Nanobody edits against an Acidobacteriota Hpt domain

A leucine near the end of a helix sits in the middle of this site, with a valine and charged side chains on the preceding turns and an acidic loop just beyond. The target is an Hpt domain-containing protein from Acidobacteriota, possibly one domain of a longer chain, and the binder is a nanobody. All structures here are computed, as is every verdict on whether an edit helps, harms or leaves binding alone.

Target sequence: MGTPQQAMAEALDRLWKQHHPQIVERVSQIESATRALQANELSKDQQGQANAAAHKLAGVLGTFGLTKGTVLAREAELLYAGDAEPDPGSVPRLHEIASELKVLVSSRK

Starting nanobody, numbered sequentially rather than by an antibody scheme: QVQLVESGGGLVQAGGSLRLSCAASGFASEIIIYAWYRQAPGKEREWVAAIWPSNGLTKYADSVKGRFTISRDNAKNTVYLQMNSLKPEDTAVYYCYVLDYGDYWGQGTQVTVSA

In silico complex, binder last:
Amino acid sequence: MGTPQQAMAEALDRLWKQHHPQIVERVSQIESATRALQANELSKDQQGQANAAAHKLAGVLGTFGLTKGTVLAREAELLYAGDAEPDPGSVPRLHEIASELKVLVSSRK
Amino acid sequence: QVQLVESGGGLVQAGGSLRLSCAASGFASEIIIYAWYRQAPGKEREWVAAIWPSNGLTKYADSVKGRFTISRDNAKNTVYLQMNSLKPEDTAVYYCYVLDYGDYWGQGTQVTVSA
């Protein structure tokens, strides 16, 4: 019916749609943690959740070949890594990361 | 062409120390983050430490805090990981990671800590 390239693209698209709600949730977790950081209300639990979300997001976006998304997610992962909060000066960058991830995730289809 | 060259791995007894180095070259833009990751056999790669060259901020995983120190030599674009009080569970391949506007991984250096 189609070319091998078309069949592979369709299979990847179905897999993307299957995982898309989790991907959106992980971007939302990064965004929510950034709002909490901006408000000086970020808990250790929420920081750990944002770090884990960024880690898994880098992995899944890499699986779909979204290299820019992988780099953005990895930067967020490192900013939320460990016990130390991100510097408040990082808030604009973290918001930019979340915004770019939202665009990238929605425009893939 | 971007290159990351790790060195300093090896075999050491528990309680010992090692110092890893990663020389970064070929980057066209300013490096935003240096980091170390490690991967033990059969496990996922895990983050160990990071340093931001712009302000000197450092971060550590809970499992290495107080034992490992990340540092850099700005003039040489080299990052170091000083590993003290080593334990058998620190045995892994250690990877240098560099973020500028892309991300780059070294090929890894083996650290083996014997009981």

That leucine is the target's Leu78, and at the start the nanobody surrounds it with Ile33, Ala35, Trp47, Trp52 and Tyr97. The binder's Lys59 hydrogen-bonds to the target backbone at Leu79 and Ala81, while Leu99 and Asp103 of CDR3 rest against the target's Val71. Each candidate is made from, and compared with, the best design so far, called the working design. All edits are in the nanobody.

The first candidate combines Ser29Phe in CDR1 with Pro53Val in CDR2 and is predicted to bind far worse. Neither original residue holds a steady contact with the target, yet the edited nanobody cannot be placed reliably. Lost contacts do not explain this, though a change in loop shape might.

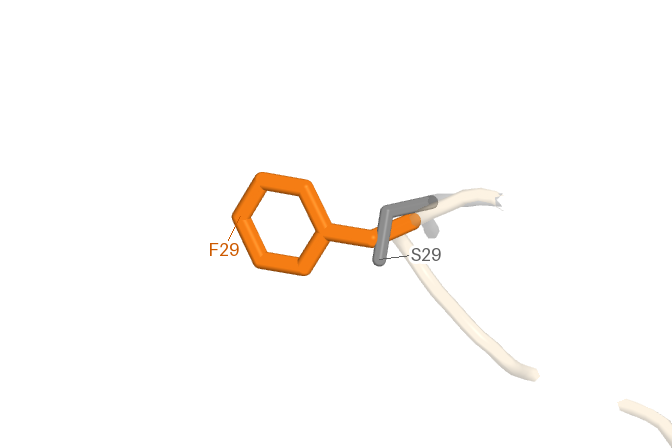
Ser29Phe overlaid on the earlier pose, with no target residue near enough to draw; close-ups show old side chains in gray, new ones in orange and target residues in blue. The close-ups each come from a single predicted structure, whose polar contacts are dashed; a bond that most other predictions lack is treated as absent in the text.

With Gly102Ser and Asp103Ser in CDR3, predicted affinity decreases. Gly102 only grazes the target's Val71 and Asp103 lies against it, whereas the version with serines has no dependable placement. The pair removes a negative charge and a flexible glycine, and either loss could matter.

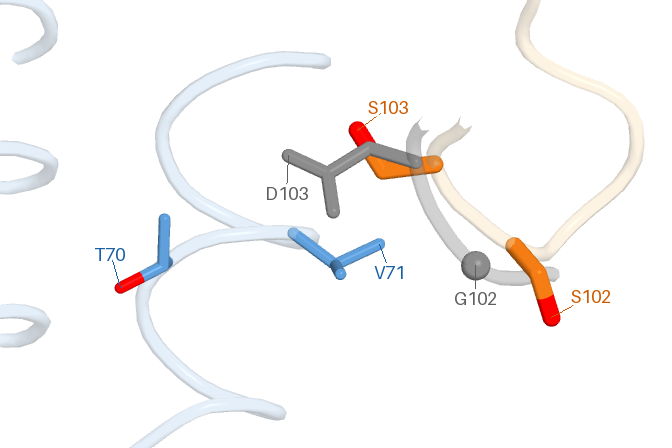
Gly102Ser and Asp103Ser beside the target's Thr70 and Val71.

Ile32Val with Gly102Asp makes a much poorer predicted binder. The original residues have only glancing contacts, Ile32 with the target's Glu75 and Gly102 with Val71, and the new binding position is uncertain. A carboxylate may be unwelcome beside the nonpolar valine, but its effect cannot be separated from the shortening at position 32.

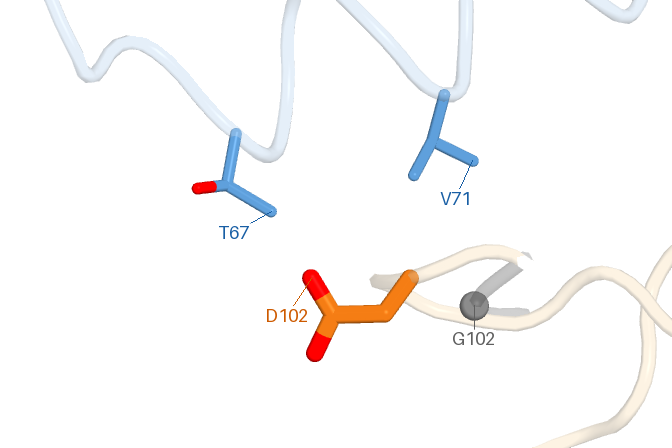
Gly102Asp near the target's Thr67 and Val71.

Pro53Val on its own scores below the working design. Pro53 has no lasting target contact, but replacing it again leaves the pose in doubt. Proline restricts the backbone, so it plausibly holds CDR2 in shape next to Trp52. The drop is smaller than in the first candidate, suggesting that Ser29Phe adds harm there.

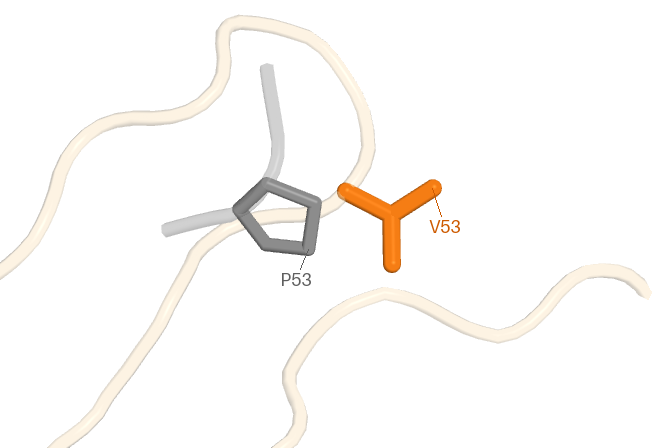
Pro53Val, with no target residue close enough to appear.

For Gly102Ala plus Asp103Glu, the predicted effect is positive. Ala102 brushes the target's Val71 much as the glycine does. Position 103 changes partners: the aspartate sits against Val71, while the glutamate forms a salt bridge with the target's Arg74. An extra methylene apparently carries the charge far enough to meet the arginine. That is the likelier source of the gain, although the edits arrive together, and both enter the working design.

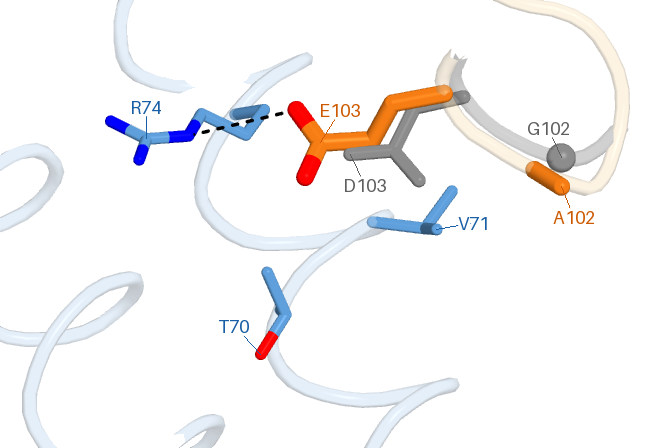
Gly102Ala and Asp103Glu with the target's Thr70, Val71 and Arg74.

A candidate carrying Tyr101Asp and Glu103Asp scores far below the working design. Position 101 skims the target's Val71 with either side chain. The shorter acid at 103 gives up the salt bridge to Arg74 and returns to Val71, and the binder's Asp62 loses contact with the target's Asp83. This supports the inference that position 103 needs reach as well as charge.

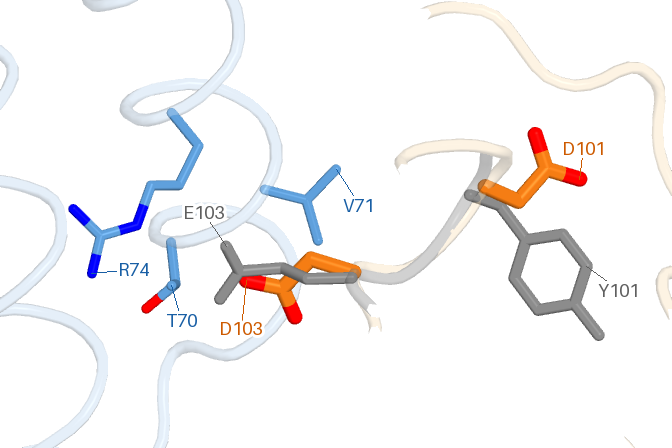
Tyr101Asp and Glu103Asp alongside the target's Thr70, Val71 and Arg74.

Leu57Tyr together with Ala102Met is predicted to bind better. Leu57 in CDR2 has no steady partner, but the tyrosine lies against the target's Asp87 and hydrogen-bonds to the backbone of Glu85. A long ring ending in a hydroxyl suits a loop with exposed backbone groups. Met102 adds only a faint touch on Thr67 to that on Val71, so the tyrosine looks the more important edit. Both are carried forward.

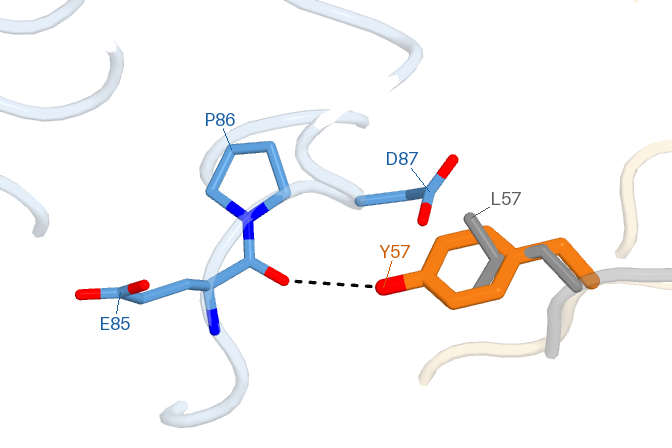
Leu57Tyr by the target's Glu85, Pro86 and Asp87.

Predicted affinity increases with Ile33Val and Tyr101Asp, and both are kept. Ile33 contacts the target's Glu75 and Leu78, while the smaller valine meets Leu78 alone. Asp101 stays peripheral, grazing Thr67 and Val71. Around them, the binder's Ile32 settles against Glu75, Trp52 gains a hydrogen bond to that glutamate, and Tyr57 reaches Leu79. Trp47 loses the target's Gly82, and Tyr57 releases the Glu85 backbone, now bonding to that of Asp87. Trimming position 33 may let its neighbors seat more closely. Since Tyr101Asp is tolerated here, the earlier drop with it probably owes more to Glu103Asp.

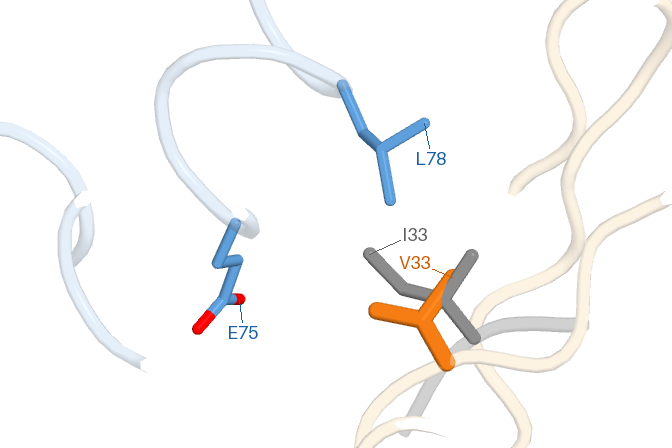
Ile33Val next to the target's Glu75 and Leu78.

The predicted effect of Tyr57Gly with Tyr97Arg is strongly negative, and no trustworthy complex emerges. Glycine removes the ring that covers the target's Leu79 and Asp87, along with its backbone hydrogen bond. Tyr97 only lightly touches Arg74 and Leu78, but an arginine there could bring like charges together. Either edit might be responsible.

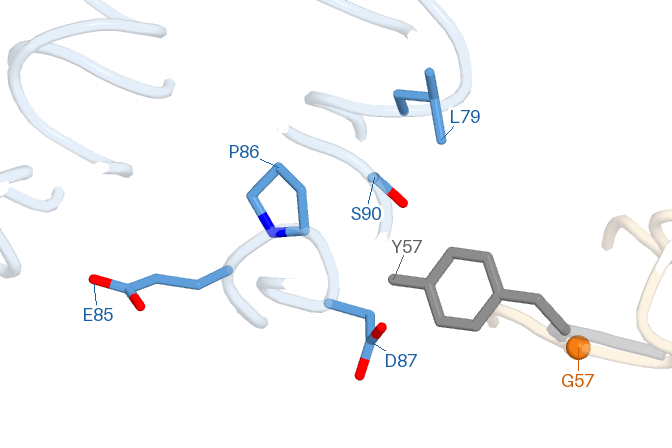
Tyr57Gly overlaid on the earlier pose, with the target's Leu79, Glu85, Pro86, Asp87 and Ser90.

Trp52Tyr and Lys59Tyr yield a far poorer predicted binder, whose position on the target is unresolved. In the working design, Trp52 spans the target's Leu78 and Leu79 while bonding to Glu75. Lys59 rests on Leu79 and Ala81 and hydrogen-bonds to their backbone and that of Ala84. A flexible amine is well suited to the carbonyls at a helix end, and a rigid phenol is unlikely to replace it, though this pair does not isolate that cost.

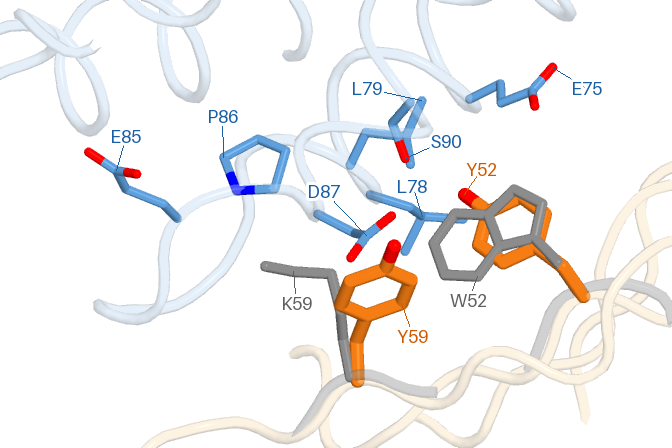
Trp52Tyr and Lys59Tyr overlaid on the earlier pose, with target residues including Glu75, Leu78, Leu79 and Asp87.

Pairing Trp52Tyr with Glu103Gln is also predicted to bind much worse. The model offers no firm placement, so only the old contacts can guide the reading. Tyrosine has less ring surface than tryptophan for the target's Leu78 and Leu79, and its donor would point differently relative to Glu75. Glutamine keeps the length of Glu103 but lacks the charge for a salt bridge with Arg74.

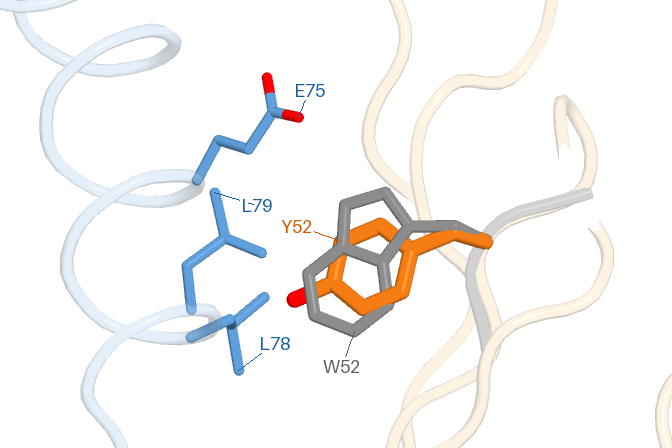
Trp52Tyr overlaid on the earlier pose, by the target's Glu75, Leu78 and Leu79.

With the single edit Tyr57Val, predicted affinity decreases sharply and the pose becomes unreliable. Valine is presumably too short to span the target's Leu79 and Asp87, and its side chain cannot hydrogen-bond to the loop. Because nothing else changes, this is direct evidence that the working design depends on Tyr57.

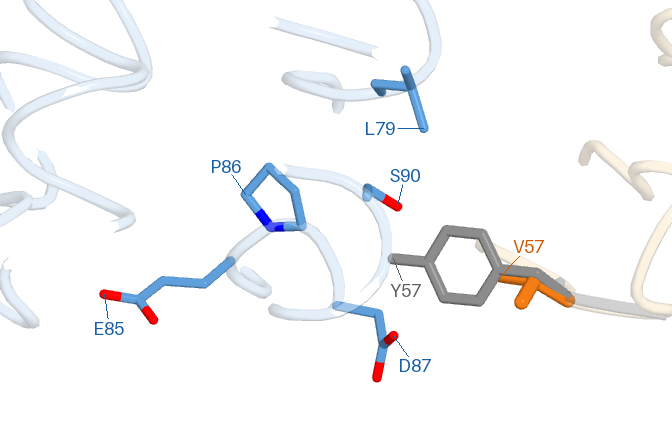
Tyr57Val overlaid on the earlier pose, with the target's Leu79, Glu85, Pro86, Asp87 and Ser90.

Asp101Val combined with Met102Ala scores above the working design and replaces it. Val101 makes the same slight contacts with the target's Thr67 and Val71 as the aspartate, and Ala102 keeps just a light touch on Val71. The contacts do not account for the gain. Small, uncharged side chains may simply sit more easily at this edge, and the methionine is evidently dispensable.

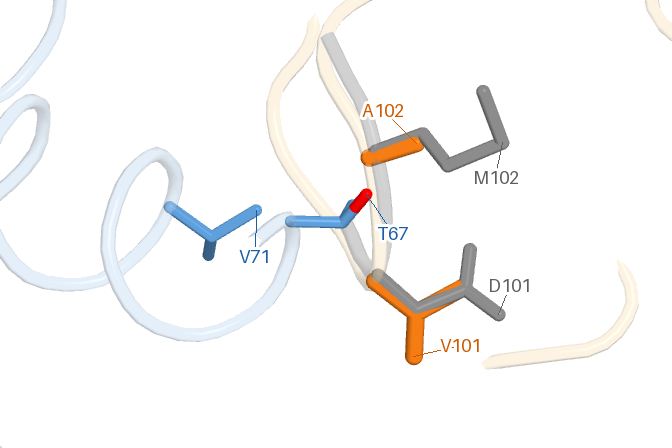
Asp101Val and Met102Ala near the target's Thr67 and Val71.

The candidate with Trp52Ile and Tyr57Phe is a much poorer predicted binder, lacking any well-defined pose. Both replacements are hydrophobic, but neither side chain can donate the hydrogen bond its predecessor makes, from Trp52 to the target's Glu75 or from Tyr57 to the Asp87 backbone. Isoleucine also offers less surface to Leu78 and Leu79. Nonpolar bulk alone seems insufficient, though the blame cannot be divided.

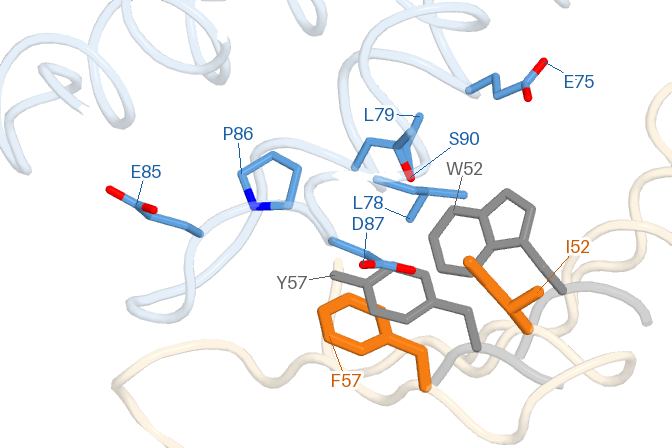
Trp52Ile and Tyr57Phe with target residues including Glu75, Leu78, Leu79 and Asp87.

Ile32Tyr with Val33Gly has a large negative predicted effect. Tyr32 only skims the target's Glu75, where the isoleucine fits snugly, and Gly33 loses the valine's contact with Leu78. The binder's Tyr37, Trp47 and Lys59 pick up contacts with Leu78, Gly82 and Ala84 respectively. However, Trp52 loses its bond to Glu75, and Tyr57 loses both Leu79 and its bond to the Asp87 backbone. The nanobody appears to shift, undoing much of the fit that came with Val33.

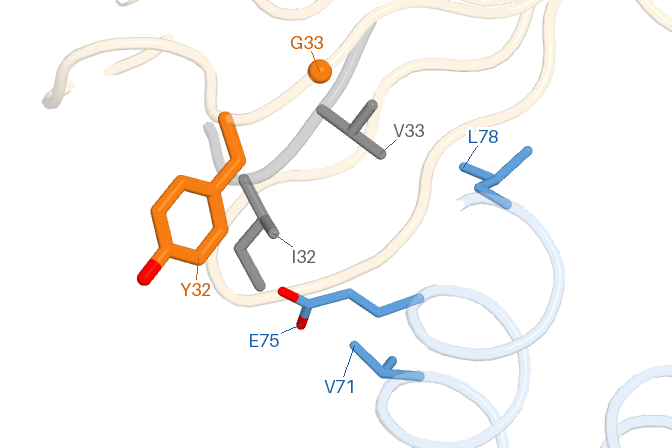
Ile32Tyr and Val33Gly beside the target's Val71, Glu75 and Leu78.

Asp100Ser, made alone, is predicted to bind better and is retained. Aspartate and serine both merely brush the target's Val71, so no new contact explains the result. Shedding a negative charge near a largely acidic site may help.

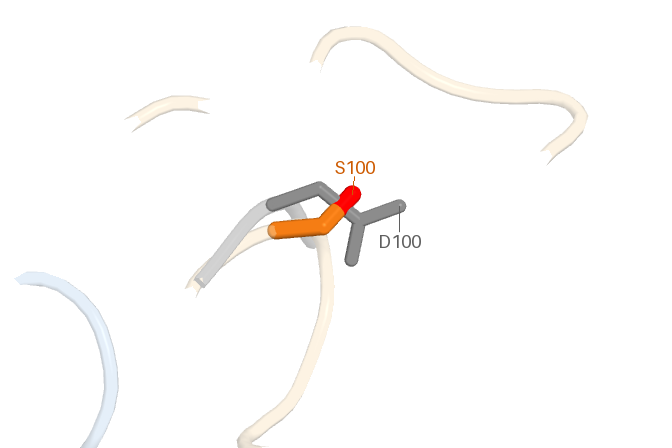
Asp100Ser, with no target residue drawn nearby.

That candidate is the best overall. It scores far above the start, has a confidently modelled interface, and carries Ile33Val, Leu57Tyr, Asp100Ser, Tyr101Val, Gly102Ala and Asp103Glu.

Final nanobody: QVQLVESGGGLVQAGGSLRLSCAASGFASEIIVYAWYRQAPGKEREWVAAIWPSNGYTKYADSVKGRFTISRDNAKNTVYLQMNSLKPEDTAVYYCYVLSVAEYWGQGTQVTVSA

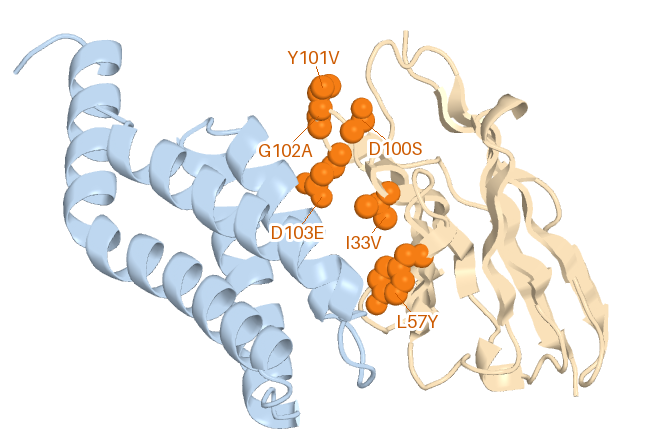
The final complex, with the target in pale blue, the nanobody in pale orange and side chains that differ from the start as orange spheres.

The predictions favor a nonpolar cover for the target's Leu78, supplied by the binder's Val33, Trp47 and Trp52, with Ile32 against Glu75 and Leu99 across Val71, Arg74 and Glu75. Around this core they favor precisely placed polar groups: tryptophan at 52 for Glu75, tyrosine at 57 for Leu79 and the Asp87 backbone, lysine at 59 for the backbone at the helix end, and glutamate at 103 for Arg74. Positions 100 to 102 do best with small, uncharged side chains. The binder's Asp62 remains close to the target's Asp83, a like-charge pairing that no edit tests.

The clearest things to avoid are valine in place of Pro53 or Tyr57. On the evidence of paired edits, the predictions also disfavor replacing Trp52 or Lys59, shortening or neutralizing Glu103, and stripping position 33 to glycine.